Designing a minibinder for a YgiT-type zinc finger protein

The starting design is an 85-residue minibinder that rests a helix and a strand against its target, a YgiT-type zinc finger domain-containing protein from Mycoplasmatota.

Target: MPKLFKTKSVHMSFVQKKNLYAEYKSAVKQGFIAGPAASFNEFISMPNFDIMVDMKCLHCGFELTVNFSGYAHFMETEGAAFPVDVCSHCGKLQFVPLDIYHKLID

Starting design: GLPKVREVSPEEFVAYVIRKARKVLNLEDAKEFLKMLIKALDLLYEEMKDQESFYIFIGGEIFRIPREDLKEIANRLKYELKELQ

Co-folded model of the target and the binder:
């Protein structure tokens, strides 16, 4: 569980669940995740499946809630996670979790 | 797709970070990003003393970084920031 920022669970539609499962199966097929792939029902029953993180850009202030289901395992079982991404609004590599944003601007 | 976890040396991580910043950002923005990253690494080291490793997600890649490497990485990034032209 990350100590520096909050996550939240959200309700996901059937279509959203199917899309995430398709990505998971592709990752297993490509060798990014050890096979064999879990079934759809097993995959959507994992406790970290629906983890969302509020992100904010340190440069332009754009906010977006993103799904971290593929990374949630690492955040809760392997140690602290620190995501930095390209902001979808301004293109700068300044997109960080909201709680970390607040800690960094002090 | 889901990215693969990478385990890299401090030198390899810093090289990736510099290459990525230069590829996607102009000089001023790259300096701003590096200042932010250095501050964030110091924050992780000081705030999360119980963690033996950290998952750092940058630009769609996931890196597992041992705690003992964080200070070396931060120092190397400080040097690279001073040399960035």

The binder's first strand pairs, backbone to backbone, with the target's Ala80, Phe82 and Val84. Its second helix covers hydrophobic side chains alongside, with salt bridges to the target's Lys92 and Lys103. All structures and binding effects here are computed, not measured. Each candidate changes the template, meaning the best binder so far.

1. Should valine 24 to alanine, with leucine 44 to tyrosine, be avoided? Val24, in the first helix, has no lasting target contact, while Leu44, in the second, sits against the target's Leu4 and Phe82. Prediction: yes, binding drops. The complex can no longer be placed reliably. Tyrosine may crowd this hydrophobic patch, or alanine may loosen the binder's fold.

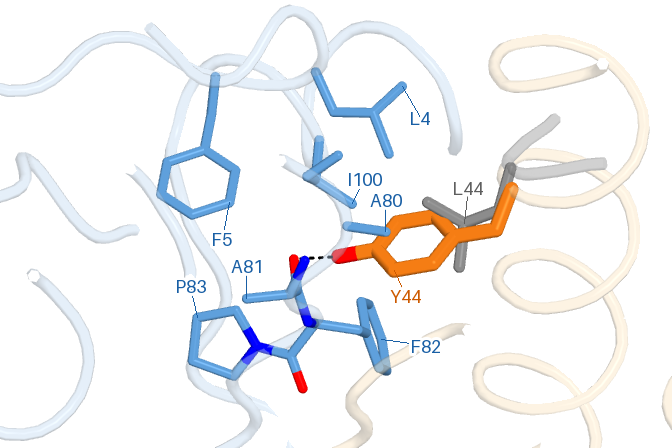
Leucine 44 to tyrosine near the target's Leu4 and Phe82, with the old side chain gray, the new one orange and target residues blue. Dashes in these pictures mark polar contacts in a single prediction; the text follows the consensus of the predictions, so the two can differ.

2. Is complex formation favoured or disfavoured by aspartate 29 to glutamate? Asp29, on the second helix, forms the salt bridge to the target's Lys92. Prediction: disfavoured. No dependable binding arrangement emerges. Since the charge is unchanged, the extra carbon may put the carboxylate in a less useful place.

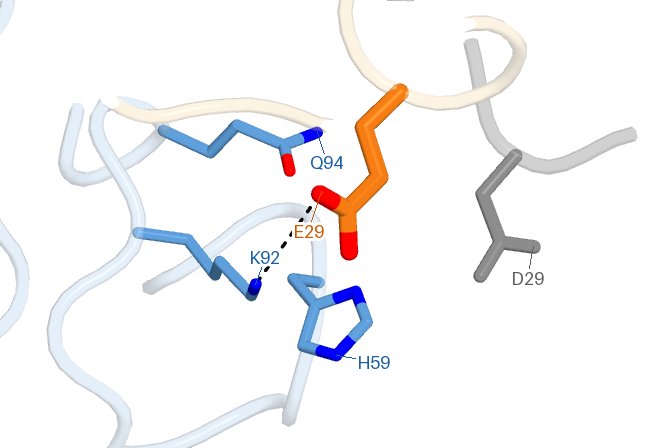
Aspartate 29 to glutamate, with the target's His59, Lys92 and Gln94.

3. Assume glutamate 32 to proline and leucine 44 to methionine are introduced in the second helix. Does binding drop? Glu32 hydrogen-bonds to the target's His59, and Leu44 touches its Leu4 and Phe82. Prediction: no, it rises, and this becomes the template. Pro32 only grazes the target's Gln94, while Met44 keeps leucine's partners and the binder's Met36 shifts from target Leu104 to Phe82. Flexible methionine may fit the patch better, though either change could be responsible.

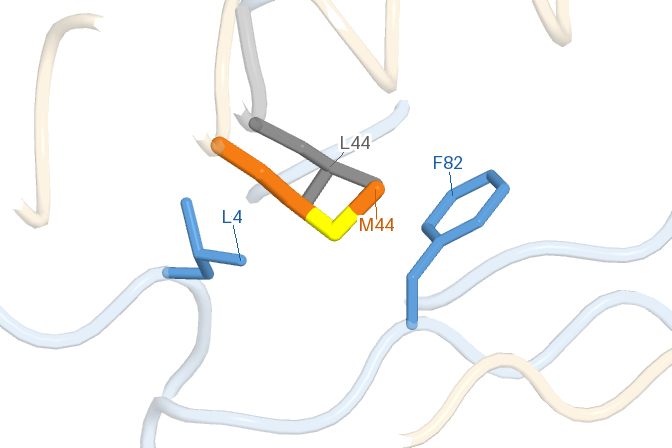
Leucine 44 to methionine beside the target's Leu4 and Phe82.

4. Should leucine 2 to isoleucine, with aspartate 29 to asparagine, be avoided? Leu2, in the N-terminal loop, touches the target's His73 and makes a backbone hydrogen bond with its Ala34. Asp29 pairs with target Lys92. Prediction: yes, binding drops sharply. The binder's placement becomes uncertain. Neutral asparagine cannot form the salt bridge, a plausible cost, but this pair alone cannot assign blame.

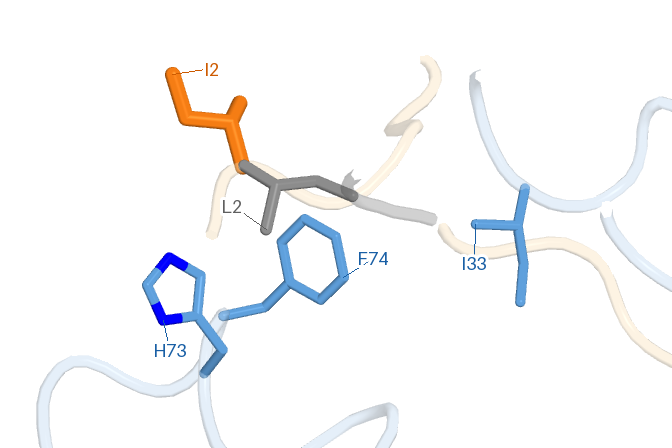
Leucine 2 to isoleucine, laid onto the earlier design's pose, with the target's Ile33, His73 and Phe74.

5. Do leucine 43 to methionine and tyrosine 55 to asparagine favour or disfavour the complex? Helical Leu43 meets the target's Leu4 and Lys103. Tyr55, on the pairing strand, covers target Phe74, Met75 and Ala81 while its backbone bonds to Ala80 and Phe82. Prediction: they strongly disfavour it. No trustworthy complex results. Small, polar asparagine seems a poor cover for that greasy surface, though Met43 may contribute.

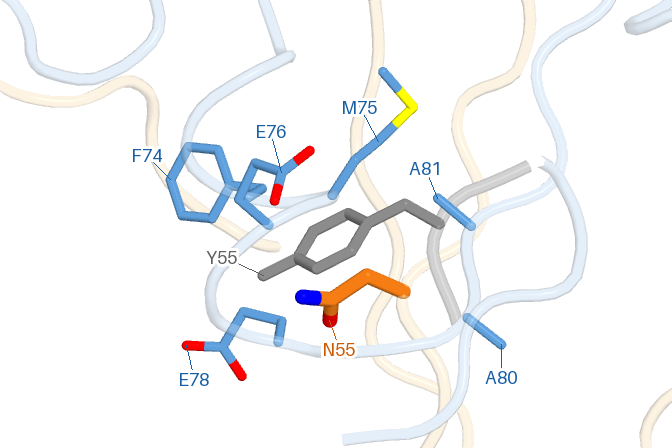
Tyrosine 55 to asparagine, with target residues including Phe74, Met75 and Ala81.

6. Assume leucine 2 to isoleucine comes with tyrosine 55 to histidine. Does binding drop? Leu2 lies by the target's Ala34 and His73, and Tyr55 over its Phe74, Met75 and Ala81. Prediction: yes, it drops. The binding geometry is again unresolved. Histidine keeps a ring but may be too polar here, and the share due to Ile2 is unclear.

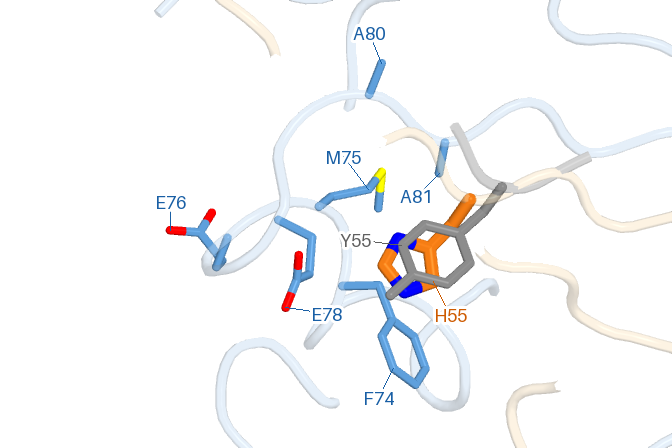
Tyrosine 55 to histidine, with target residues including Phe74, Met75 and Ala81.

7. Should glutamate 47 to glutamine, with phenylalanine 54 to tyrosine, be avoided? Glu47, late in the second helix, forms the salt bridge to target Lys103, and strand residue Phe54 just brushes target Ala80. Prediction: yes, binding falls steeply. The model finds no convincing fit. Losing the charge is a natural explanation, although tyrosine's added hydroxyl could matter too.

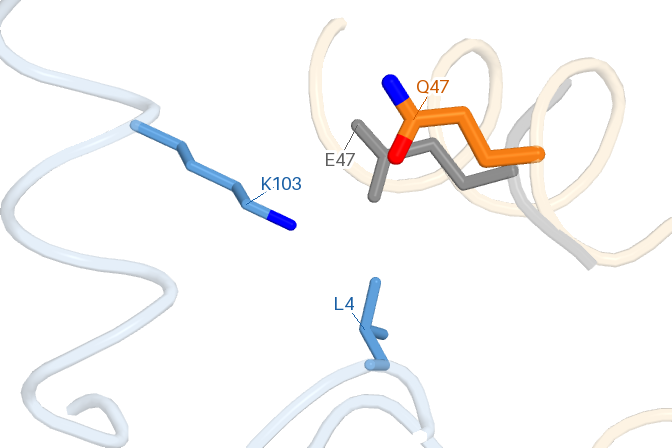
Glutamate 47 to glutamine, with the target's Leu4 and Lys103.

8. Is complex formation favoured or disfavoured by leucine 2 to isoleucine alone? Leu2 contacts the target's Ala34 and His73. Prediction: neither, it is about the same, so the template stays. Ile2 only skims target Ala34 and Phe74, suggesting that leucine's contacts are dispensable. This points to Asn29 and His55 as the likelier causes of the losses in candidates 4 and 6.

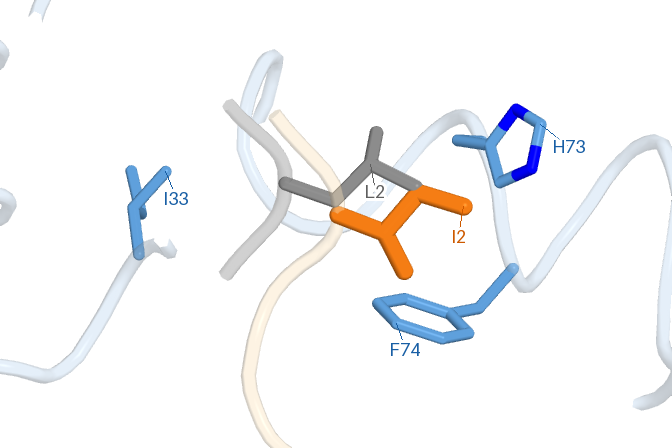
Leucine 2 to isoleucine, with the target's Ile33, His73 and Phe74.

9. Assume phenylalanine 57 to isoleucine is introduced. Does binding drop? Phe57, on the pairing strand, lies against the target's Tyr71, Ala81 and Pro83, with backbone bonds to Phe82 and Val84. Prediction: no, it rises, giving a new template. Ile57 keeps all of these except Ala81, and the binder's Ile58 now reaches target Val84. Beta-branched isoleucine suits strands and may let the two backbones settle together.

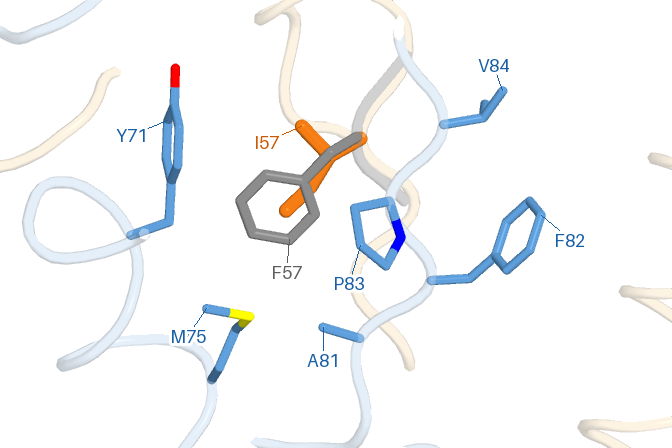
Phenylalanine 57 to isoleucine, with the target's Tyr71, Met75 and Ala81 through Val84.

10. Should proline 3 to tyrosine, with isoleucine 57 back to phenylalanine, be avoided? Pro3, in the N-terminal loop, touches the target's Tyr71 and Phe74, and Ile57 its Tyr71 and Pro83. Prediction: yes, binding is much weaker. Phe57 keeps isoleucine's contacts and Tyr3 adds target Ile33 and Gly70, but the loop loses its backbone bonds to target Phe32 and Ala34. The reversal probably costs something, and the bulky tyrosine may also dislodge the loop.

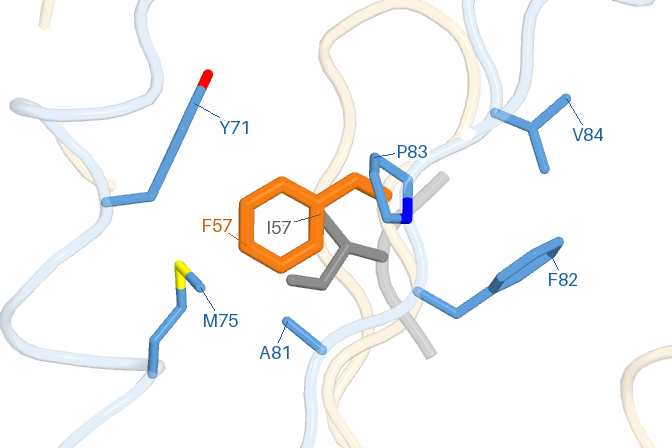
Isoleucine 57 to phenylalanine, with the target's Tyr71, Met75 and Ala81 through Val84.

11. Is the complex favoured or disfavoured by phenylalanine 33 to valine and alanine 40 to tyrosine? From the second helix, Phe33 leans on the target's Leu93 and Ala40 on its Phe82. Prediction: heavily disfavoured. The binder has no well-defined position. Valine may leave a gap, tyrosine may not fit where a methyl group sat, or both.

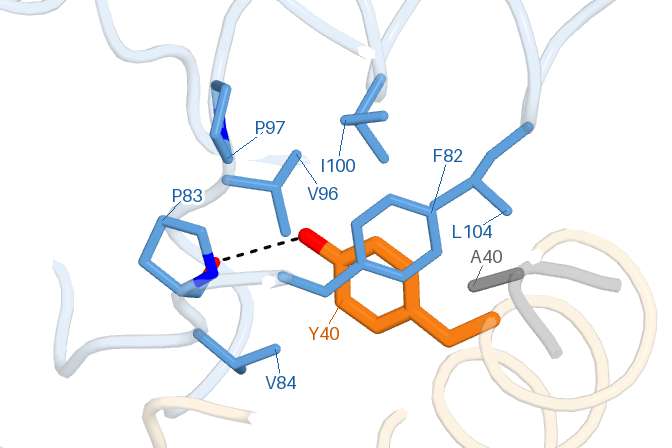
Alanine 40 to tyrosine, with target residues including Phe82, Val84 and Leu104.

12. Assume proline 32 to aspartate and glycine 59 to arginine are introduced. Does binding drop? Pro32 grazes target Gln94, and Gly59, just past the pairing strand, bonds to the backbone of target Val84. Prediction: no, it improves, and both changes enter the template. Asp32 gains a hydrogen bond to Gln94 involving backbone. Arg59 keeps the Val84 bond and lies along target Val86 and Leu93, while the binder's Phe33 picks up Val84. Arginine's long aliphatic stem may cover surface that glycine leaves bare, though the credit cannot be divided.

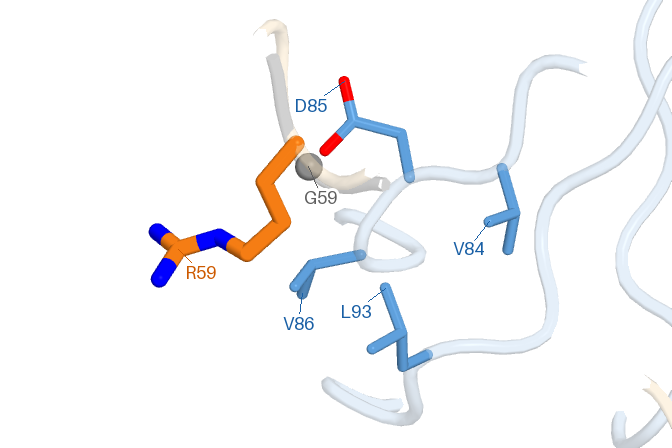
Glycine 59 to arginine, with the target's Val84, Asp85, Val86 and Leu93.

13. Should phenylalanine 33 to asparagine, with glutamate 61 to lysine, be avoided? Phe33 covers the target's Val84 and Leu93, and Glu61, on the second strand, touches its Phe32. Prediction: yes, binding weakens. Asn33 hydrogen-bonds to Leu93's backbone, Lys61 finds no stable partner, and the N-terminal loop loses contacts. The polar bond may not repay the lost hydrophobic packing, although the charge reversal could also hurt.

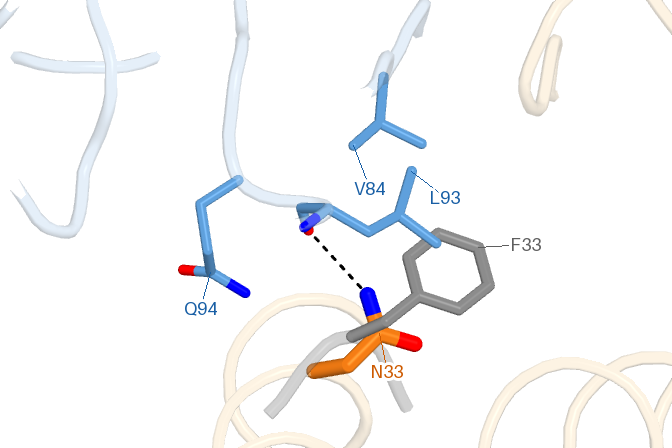
Phenylalanine 33 to asparagine, with the target's Val84, Leu93 and Gln94.

14. Does phenylalanine 54 to valine favour or disfavour the complex? In this template, Phe54 rests on target Ala80. Prediction: neither, binding is essentially unaffected, and the template keeps phenylalanine. Val54 makes only faint contact with Ala80, so the ring appears to add little to the interface.

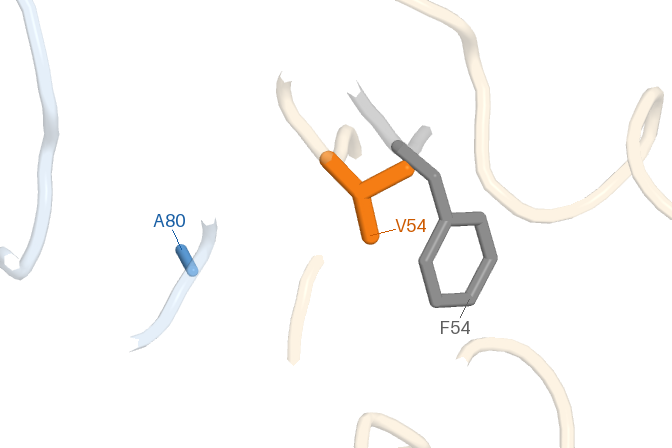
Phenylalanine 54 to valine beside the target's Ala80.

15. Assume serine 53 to tyrosine and tyrosine 55 to leucine are made in the pairing strand. Does binding drop? Ser53 lightly touches target Glu78, Gly79 and Ala80. Tyr55 now sits against target Phe74, Glu78, Gly79 and Ala81 and hydrogen-bonds to Glu78. Prediction: no, it rises, and the template takes both changes. Tyr53 adds a backbone bond to Ala80. Leu55 keeps tyrosine's packing and strand pairing but loses the bond to Glu78, whose backbone the binder's Arg64 now engages. Longer strand pairing may explain the gain, and position 55 seems not to need a ring.

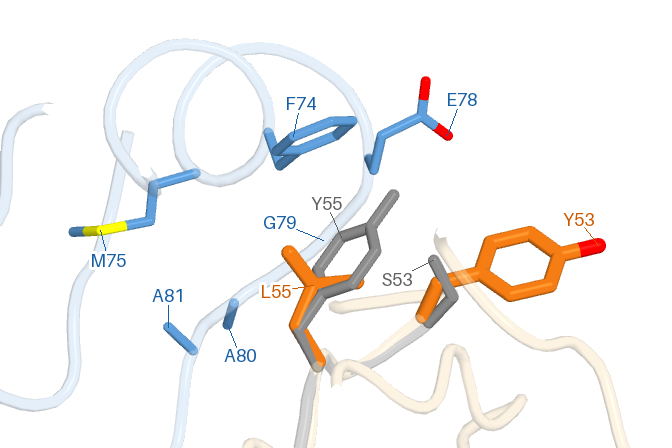
Serine 53 to tyrosine and tyrosine 55 to leucine, with target residues including Phe74, Glu78 and Ala80.

16. Should proline 3 to tryptophan, with leucine 55 to valine, be avoided? Pro3 now only brushes target Gly70 and Phe74. Leu55 contacts target Phe74, Glu78, Gly79 and Ala81, with backbone bonds to Ala80 and Phe82. Prediction: yes, binding drops, and the template stands. Trp3 spreads over target Phe32, Ile33, Tyr71 and His73, but Val55 retains only Ala81 and the Phe82 bond. Valine is probably too short, though tryptophan may share the blame.

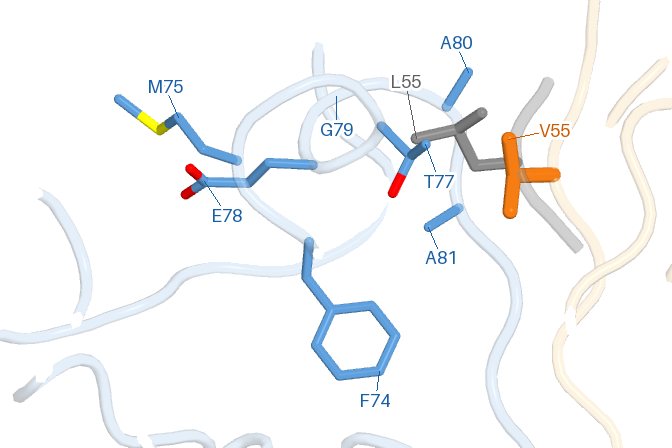
Leucine 55 to valine, with target residues including Phe74, Glu78, Ala80 and Ala81.

The best design overall is candidate 15, with a confidently modelled interface and predicted binding far better than the start. It carries Asp32, Met44, Tyr53, Leu55, Ile57 and Arg59.

Final design: GLPKVREVSPEEFVAYVIRKARKVLNLEDAKDFLKMLIKALDLMYEEMKDQEYFLIIIRGEIFRIPREDLKEIANRLKYELKELQ

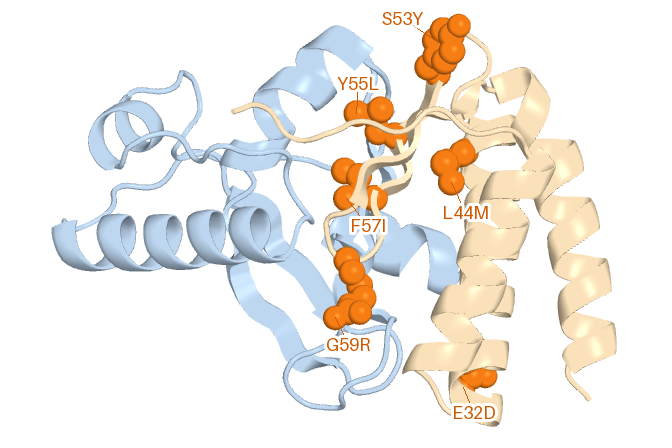
The whole final complex, with the target pale blue, the binder pale orange and side chains that differ from the start as orange spheres.

So what does this target want? The predictions favour a binder strand, running from position 53 into the loop at 59, that pairs with the target's Ala80, Phe82 and Val84. Along it, they favour leucine or tyrosine at 55 to reach target Phe74, and isoleucine over phenylalanine at 57. Tyr53, Arg59 and Asp32 also belong to improved designs, though none is tested alone.

On the helix, the favoured pattern is a hydrophobic face: Phe33 over target Val84 and Leu93, with Met36, a small Ala40 and Met44 around target Phe82. Acids flank it, Asp29 for target Lys92 and Glu47 for target Lys103.

The predictions argue against lengthening Asp29. Less directly, since these changes come in pairs, they discourage neutralising either acid, small or polar side chains at 33 and 55, and large aromatics at 3, 40 and 44. Isoleucine at 2 and valine at 54 make little predicted difference.